# Shaping an antibody against an archaeal DUF1059 protein

The target is a DUF1059 domain-containing protein from Archaea.

Target sequence: MFYISCTYKIMATFLYKCRDVGYDCGFEFSAHSRDDLMPRIRIHSRYAHNIYEMTDEMKKKVEEAIKQID

Starting antibody Fv, numbered sequentially along each chain: VH: EVQLVQSGAEVKKPGESLKISCKGSGYTFTDYFIGWVRQMPGKGLEWMGMINPRSSIIYYSEKFKVQVTISADKSISTAYLQWSSLKASDTAMYYCARLIHWDYGAYDYWGQGTLVTVSS VL: DIVMTQTPLSLSVTPGQPASISCRSSQSLVSSDGDIFLHWYLQKPGQSPQLLIYEASKRASGVPDRFSGSGSGTDFTLKISRVEAEDVGVYYCMQNLKRSSTFGQGTKVEIK

The two are predicted to dock like this:
């Protein structure tokens, strides 16, 4: 009798592609939660795209572009 | 094996021009800002400015914005700091550093420094 | 520019004893989204600066756990739980909340 642990189903993966919000930018970020992903997206947008403060509209656009891929 | 290698020490006279370099290797150069930091003899660190090598957008410290020019040539993974007319007060150590903008927004790797001496 | 003030400017510590360095900013270094734009660097004698702590409290890769950072808003602290000989040098706080950055004046840490 075997017991097999399904460890990959414990962790979700969330993916953000900077190009999906309209930038000519090849950066992609992934994390196991949206909460871990958002700070990286904010830091990247600040320095790569000169967005030091995201508007609520931009935040919504970013959040809608995040895809759960597993 | 990320490295930032700066050009060698310089001894110059007031009024001369100078361009020093910072070559990045071991990473994708266009993915990181390069910042420049001055350290005058016996003094602390002063942030001078930074450049995004991908876009060529440059940010200067207010103090330095008319004193130096920051540039980059992404085809050879190199950033530059230059003066059109050096003063004795430009005598200092100059560091380049890369900004990790996809993680935490801090300078994670630093060059070895370029000593610039300006004297009669 | 945001002014960064470190205290003390100089610190002499017996090996194995704790050390504490304060950094204060003229404005909050916390963005409206809660991100903290305060970092600590160490410059050992004759060396380039190296990243020690980022985002006030997070240790950079390879930094021993005797180093810890804390604080938010305008008031930040770096602590060394047990100072070792290799920890001598000048410690700088730095902010990059806005498009320009500023360093504190530095705190020189010496043994004994």
């Amino acid at each position: 009798m075997f017991y097999i642990s399904c460890t990959y189903k414990i962790m979700a993966t969330f993916l953000y592609k900077c190009r999906d919000v309209g930038y000519d930018c090849g950066f992609e970020f992934s994390a196991h939660s949206r909460d871990d992903l958002m700070p990286r997206i904010r830091i990247h947008s600040r320095y790569a795209h000169n967005i030091y403060e995201m508007t609520d509209e931009m935040k919504k656009k970013v959040e809608e572009a995040i895809k759960q891929i597993d | 094996e990320v490295q930032l290698v700066q050009s060698g020490a310089e001894v110059k006279k007031p009024g001369e021009s100078l361009k020093i370099s910072c070559k990045g290797s071991g990473y994708t150069f266009t993915d990181y800002f390069i910042g420049w930091v001055r350290q005058m003899p016996g003094k602390g660190l002063e942030w001078m400015g930074m450049i995004n090598p991908r876009s060529s957008i440059i940010y200067y410290s207010e103090k330095f914005k008319v004193q130096v020019t920051i540039s980059a040539d992404k085809s050879i993974s190199t950033a530059y700091l230059q003066w059109s007319s050096l003063k004795a007060s430009d005598t200092a150590m100059y560091y380049c550093a890369r900004l990790i903008h996809w993680d935490y927004g801090a300078y994670d790797y630093w060059g070895q420094g370029t000593l610039v001496t300006v004297s009669s | 520019d945001i002014v960064m003030t470190q205290t003390p400017l100089s610190l002499s510590v017996t090996p194995g004893q704790p050390a504490s360095i304060s950094c204060r900013s003229s404005q909050s270094l916390v963005s409206s989204d809660g991100d903290i734009f305060l970092h600590w660097y160490l410059q050992k004698p004759g060396q380039s600066p190296q990243l020690l702590i980022y985002e006030a409290s997070k240790r950079a890769s390879g930094v021993p756990d005797r180093f810890s950072g804390s604080g938010s808003g305008t008031d930040f602290t770096l602590k060394i739980s047990r100072v070792e000989a290799e920890d001598v040098g000048v410690y700088y706080c730095m902010q990059n909340l806005k498009r320009s950055s500023t360093f504190g004046q530095g705190t020189k840490v010496e043994i004994k």

All structures and binding effects here are computed predictions, not measurements.

## The light chain beside target Y52

Step 1 swaps K to R at light position 98 and R to Y at light position 99. The old lysine grazes target R46 and Y52, while the old arginine hydrogen-bonds to target N50. Is this pair neutral for binding?

Result: No, it is predicted to help, and it becomes the current lead. Light R98 rests against target Y52, light Y99 makes only glancing contact, and heavy Y59 and light F37 both gain contacts with target Y47. These gains may outweigh the lost bond.

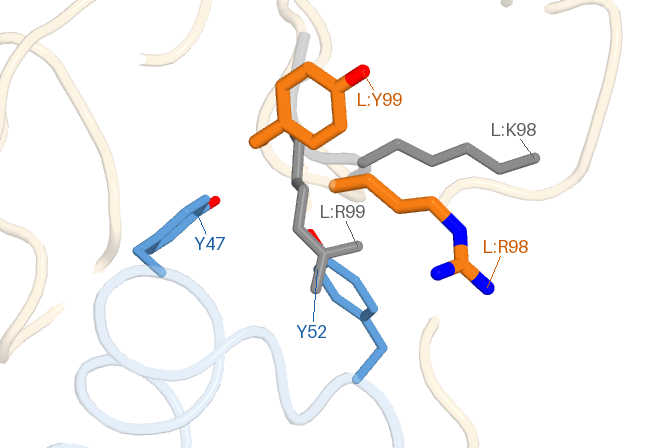
Light K to R at 98 and R to Y at 99 near target Y47 and Y52, with old side chains gray, new ones orange and target residues blue. These views use one predicted model apiece and draw its polar contacts as dashes; some don't hold up in repeat predictions, and the text doesn't count them.

## The heavy loops around target F27, H44 and Y47

Step 2 swaps F to M at heavy position 33 and W to M at heavy position 102. The phenylalanine touches target Y47 and A48, the tryptophan target F27, F29 and R40. What should we expect?

Result: Probably much weaker binding. No reliable bound arrangement emerges, so lost aromatic packing is only a guess at the cause.

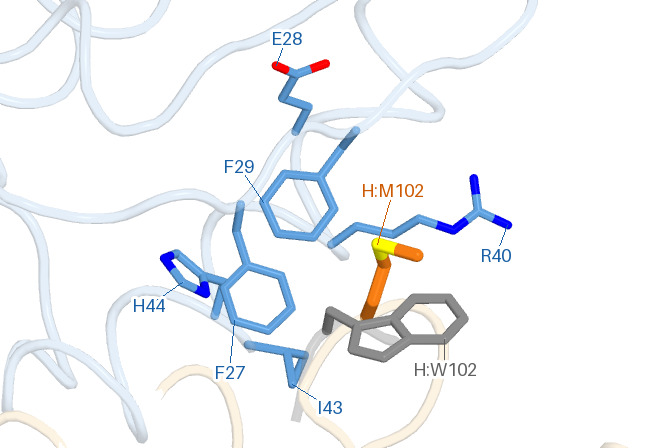
Heavy W to M at 102, near target F27, F29 and R40.

Step 3 swaps D to I at heavy position 31 and W to Q at heavy position 102. Both old residues lie against target F27. Does binding stay intact?

Result: No, predicted binding is badly impaired, and the antibody cannot be placed with confidence. Both variants lacking heavy W102 fare poorly, suggesting its broad ring matters, though neither isolates it.

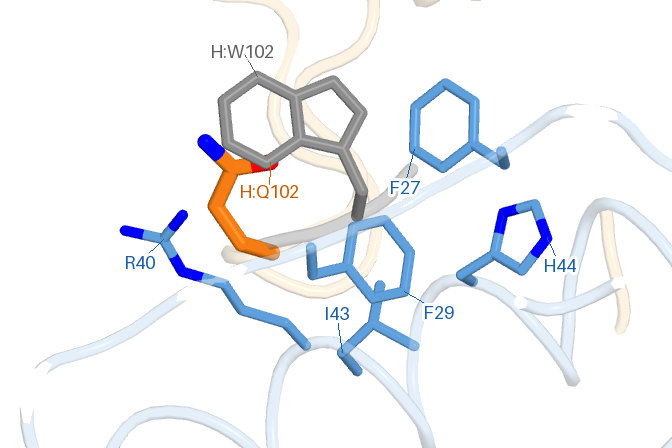
Heavy W to Q at 102, overlaid on the earlier pose near target F27, F29 and R40.

Step 4 swaps H to V at heavy position 101 and S to D at light position 31. The histidine touches target F27 and Y47 and bonds backbone to backbone with target H44; the serine brushes target R46. What is the verdict?

Result: Strongly detrimental in the prediction. Valine branches close to the backbone and might disturb that bond, but there is no dependable structure to check.

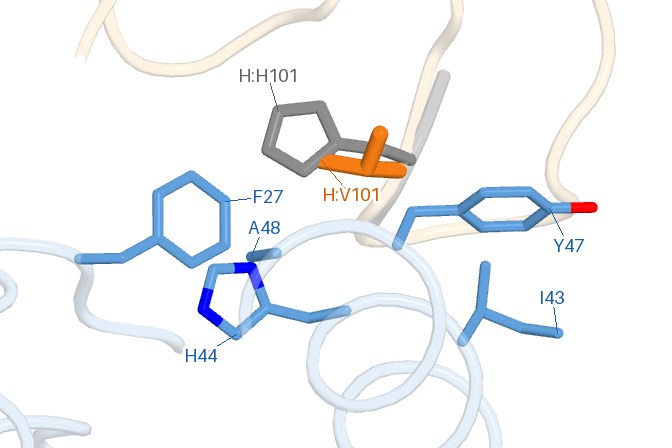
Heavy H to V at 101, near target F27, H44 and Y47.

Step 5 swaps that same H to Q at heavy position 101, plus L to E at light position 97, whose backbone bonds to target R46. Does this damage binding?

Result: It does; predicted binding suffers. Both backbone bonds survive, and light E97 adds a hydrogen bond to target Y52. However, heavy Q101 loses the histidine's packing and light F37 leaves target Y47, which may cost more.

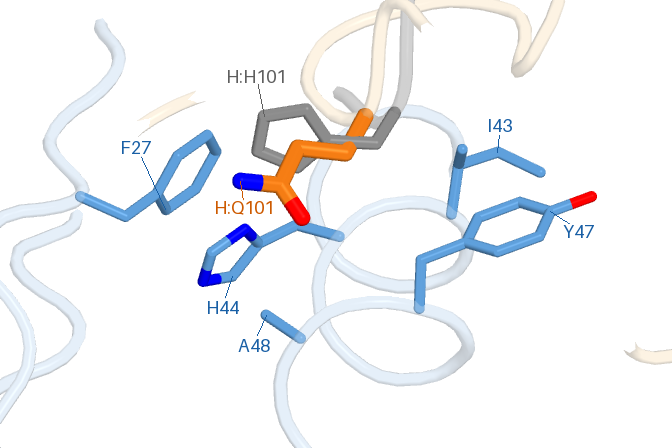
Heavy H to Q at 101, near target F27, H44 and Y47.

Step 6 swaps D to Y at heavy position 31 and R to S at heavy position 54. The aspartate sits against target F27, while the arginine skims target G26 and F27. Is binding lost?

Result: Yes, predicted binding declines sharply, with no trustworthy complex to explain why. Both replacements of heavy D31 remove a charge and add bulk, but each comes with another swap.

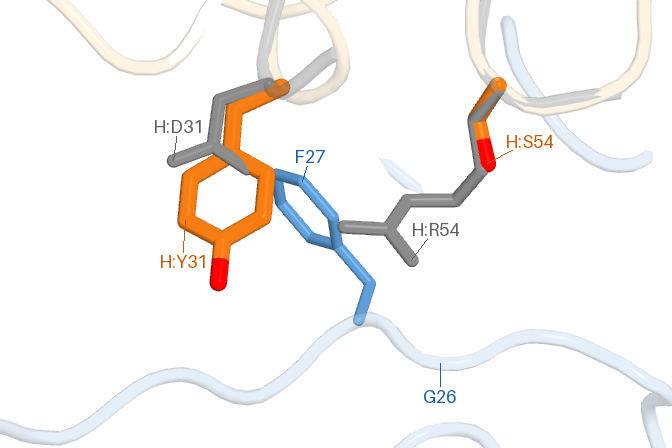
Heavy D to Y at 31 and R to S at 54, overlaid on the earlier pose near target G26 and F27.

Step 7 swaps only F to Q at heavy position 33, where the ring contacts target Y47 and A48. Is the change neutral?

Result: No, it is predicted to be beneficial and joins the current lead. Heavy Q33 hydrogen-bonds to the backbone of target Y47, and the antibody shifts. Heavy N52 now bonds to target A48 and N50, and heavy I57 meets target N50, while heavy Y59 and light R98 lose their step 1 gains. The amide probably satisfies a backbone polar group that a phenyl ring cannot.

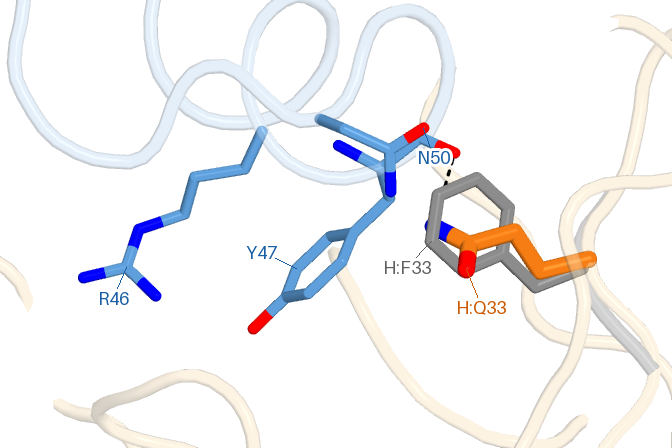
Heavy F to Q at 33 near target R46, Y47 and N50, with the old binder overlaid on the new pose.

Step 8 swaps H to A at heavy position 101 and Y to R at light position 99. The histidine now bonds to target H44 and touches target F27, Y47 and A48; the tyrosine leans on target Y52. What is the expected outcome?

Result: Probably unchanged binding, so the current lead stays. Heavy A101 bonds to target H44 through its backbone and still touches target Y47 and A48, while light R99 meets target Y52. New bonds from heavy D103 and light E55 to target R40 may offset the missing ring.

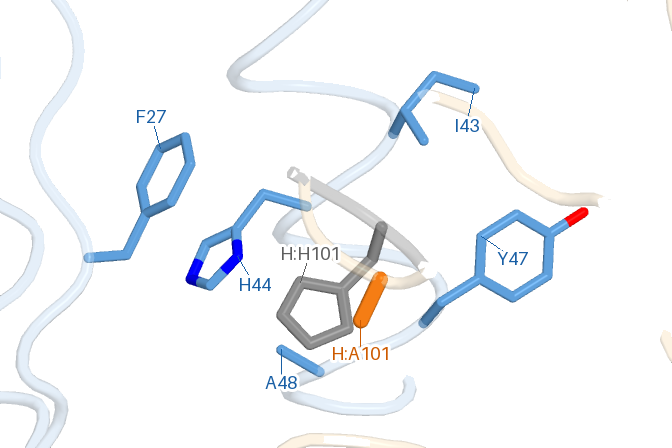
Heavy H to A at 101, near target H44, Y47 and A48.

Step 9 replaces the same two residues, beside target H44 and Y52: H to N at heavy position 101 and Y to K at light position 99. Does this leave binding intact?

Result: Yes, and predicted binding improves, so both swaps carry forward. Heavy N101 bonds to target H44 through backbone and side chain while nestling against target Y47 and A48. Light K99 keeps contact with target Y52. The short amide plausibly fits this polar spot, though the swaps share the credit.

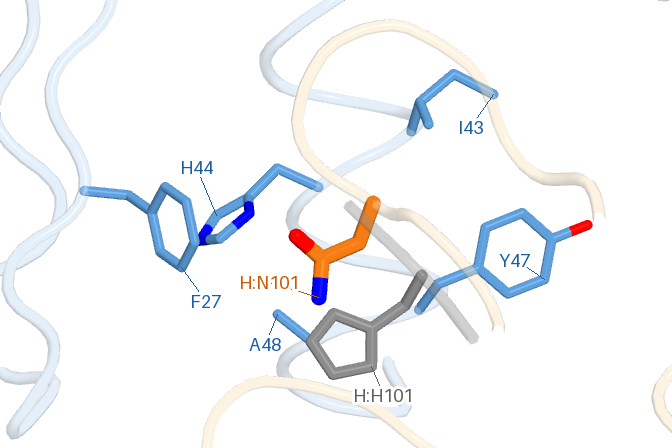
Heavy H to N at 101, near target H44, Y47 and A48.

## The light chain beside target R42

Step 10 swaps D to T at heavy position 108, which has no steady target contact, and D to W at light position 33, which touches target R42. What is the verdict here?

Result: Very detrimental, as modelled. Light W33 reaches target R42 and K59, but heavy N101 loses part of its hold on target H44, and the salt bridge from heavy D103 to target R40 disappears. Removing two acids may suit this basic surface poorly.

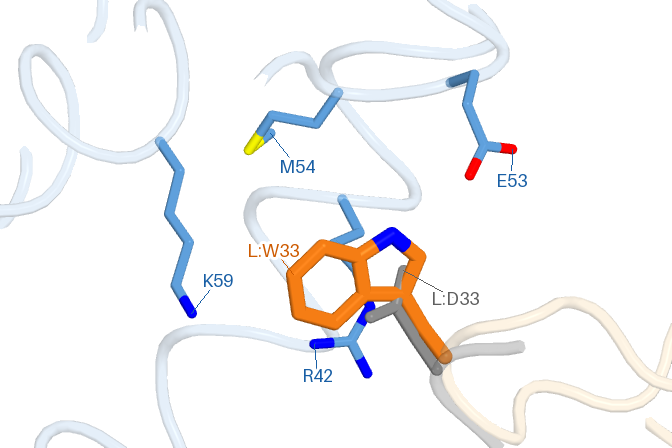
Light D to W at 33, near target R42 and K59.

## The heavy chain along target H44 to Y52

Step 11 swaps Q to T at heavy position 33 and Y to T at heavy position 59. The glutamine bonds to target Y47's backbone, and the tyrosine rests on target Y52. Do these swaps harm binding?

Result: They do; predicted binding suffers greatly. Heavy T33 keeps the bond, but heavy T59 has no steady contact, and heavy N52 and S55 lose their bonds to target N50. Threonine may be too short at heavy position 59.

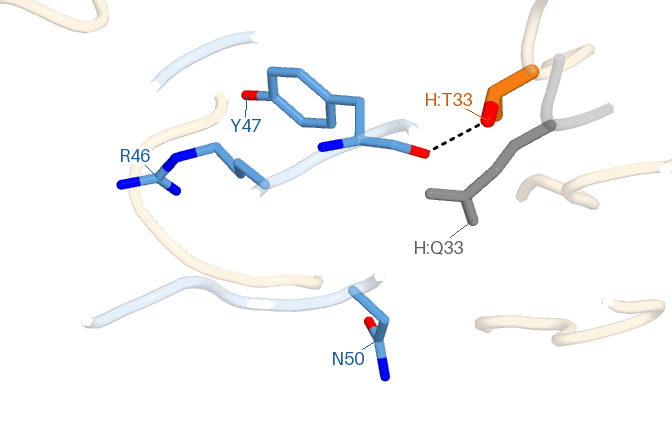
Heavy Q to T at 33, near target R46, Y47 and N50.

Step 12 swaps Y to F at heavy position 32 and Y to L at heavy position 59. These tyrosines contact target F27 and Y52, respectively. Is any binding lost?

Result: No, it is predicted to be about the same, and the current lead stands. Both replacements keep those contacts, although heavy S55 loses its bond to target N50. Neither hydroxyl appears essential.

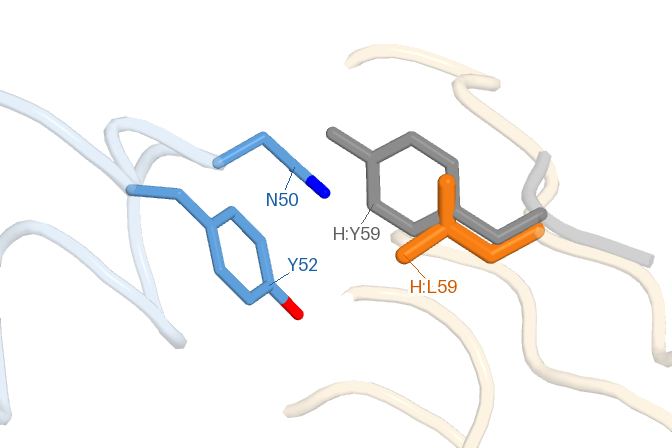
Heavy Y to L at 59, near target N50 and Y52.

Step 13 swaps Y to F at heavy position 59, beside target Y52, and N to Y at heavy position 101, which bonds to target H44. Is this a neutral change?

Result: No, it is predicted to be highly detrimental. Heavy Y101 keeps the packing but loses the hydrogen bonds, perhaps because its bulk displaces the loop. Heavy F59 moves onto target N50, which loses its bonds to heavy N52 and S55.

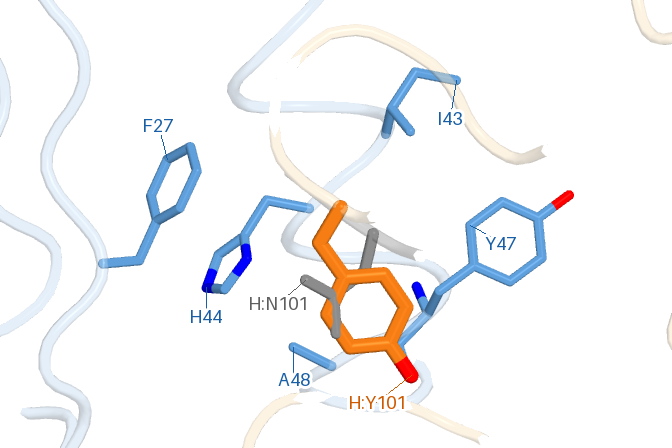
Heavy N to Y at 101, near target H44, Y47 and A48.

## Both chains around target I43

Step 14 swaps F to R at light position 37 and N to L at light position 96. The phenylalanine covers target I43, R46 and Y47, and the asparagine hydrogen-bonds to the latter two. What outcome is expected?

Result: Probably greatly diminished binding, with no convincing complex to inspect. A positive charge near target R46 could be unfavorable, as could losing the amide's bond to target Y47.

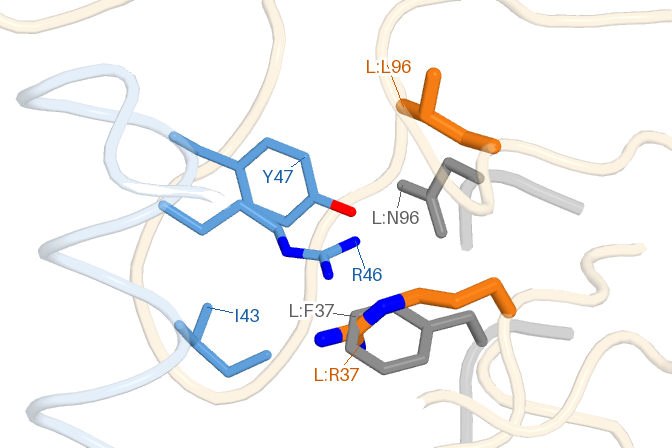
Light F to R at 37 and N to L at 96, near target I43, R46 and Y47.

Step 15 swaps Y to N at heavy position 32, which lies against target F27, and Y to W at heavy position 104, which grazes target I43. Does binding remain intact?

Result: No, predicted binding is impaired. Heavy N32 loses the contact, heavy W104 still only grazes target I43, and heavy N101 stops packing against target H44. Losing the ring beside target F27 is a plausible cause.

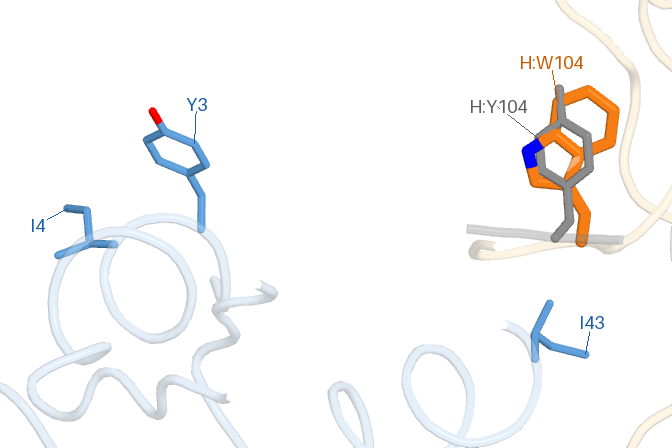
Heavy Y to W at 104, near target Y3, I4 and I43.

## What this target wants

The best design comes from step 9 and is predicted to bind far better than the start, with moderate confidence in its interface. It carries heavy Q33 and N101 with light R98 and K99.

Final sequence: VH: EVQLVQSGAEVKKPGESLKISCKGSGYTFTDYQIGWVRQMPGKGLEWMGMINPRSSIIYYSEKFKVQVTISADKSISTAYLQWSSLKASDTAMYYCARLINWDYGAYDYWGQGTLVTVSS VL: DIVMTQTPLSLSVTPGQPASISCRSSQSLVSSDGDIFLHWYLQKPGQSPQLLIYEASKRASGVPDRFSGSGSGTDFTLKISRVEAEDVGVYYCMQNLRKSSTFGQGTKVEIK

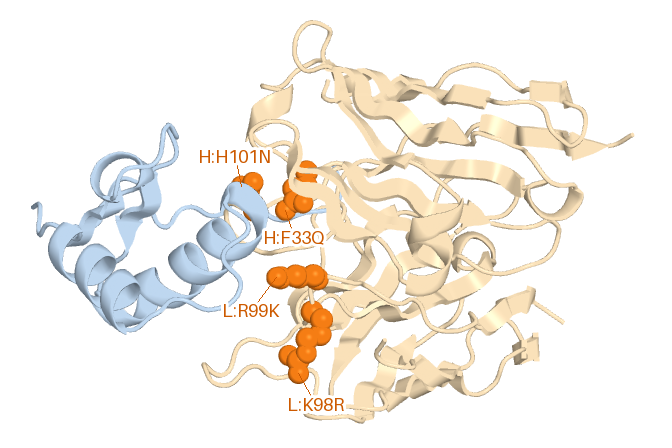
The final complex, with the target pale blue, the binder pale orange and side chains that differ from the start as orange spheres.

The predictions favor hydrogen-bonding partners along target H44 to N50: a short amide at heavy 101, glutamine at heavy 33, and the polar heavy N52, heavy S55 and light N96. Only the glutamine's benefit is shown by a lone swap.

Around those bonds, they favor aromatic rings at heavy 32 and 102 against target F27, and at light 37 over target I43, R46 and Y47. Tyrosine or leucine at heavy 59 reaches target Y52, as does light K99. The acids heavy D103 and light D35 pair with target R40 and R42.

With the caution that paired swaps blur the blame, the predictions argue against removing those rings, putting valine, glutamine or tyrosine at heavy 101, shortening heavy 59 to threonine, or trading heavy D31 or light D33 for bulky, uncharged side chains.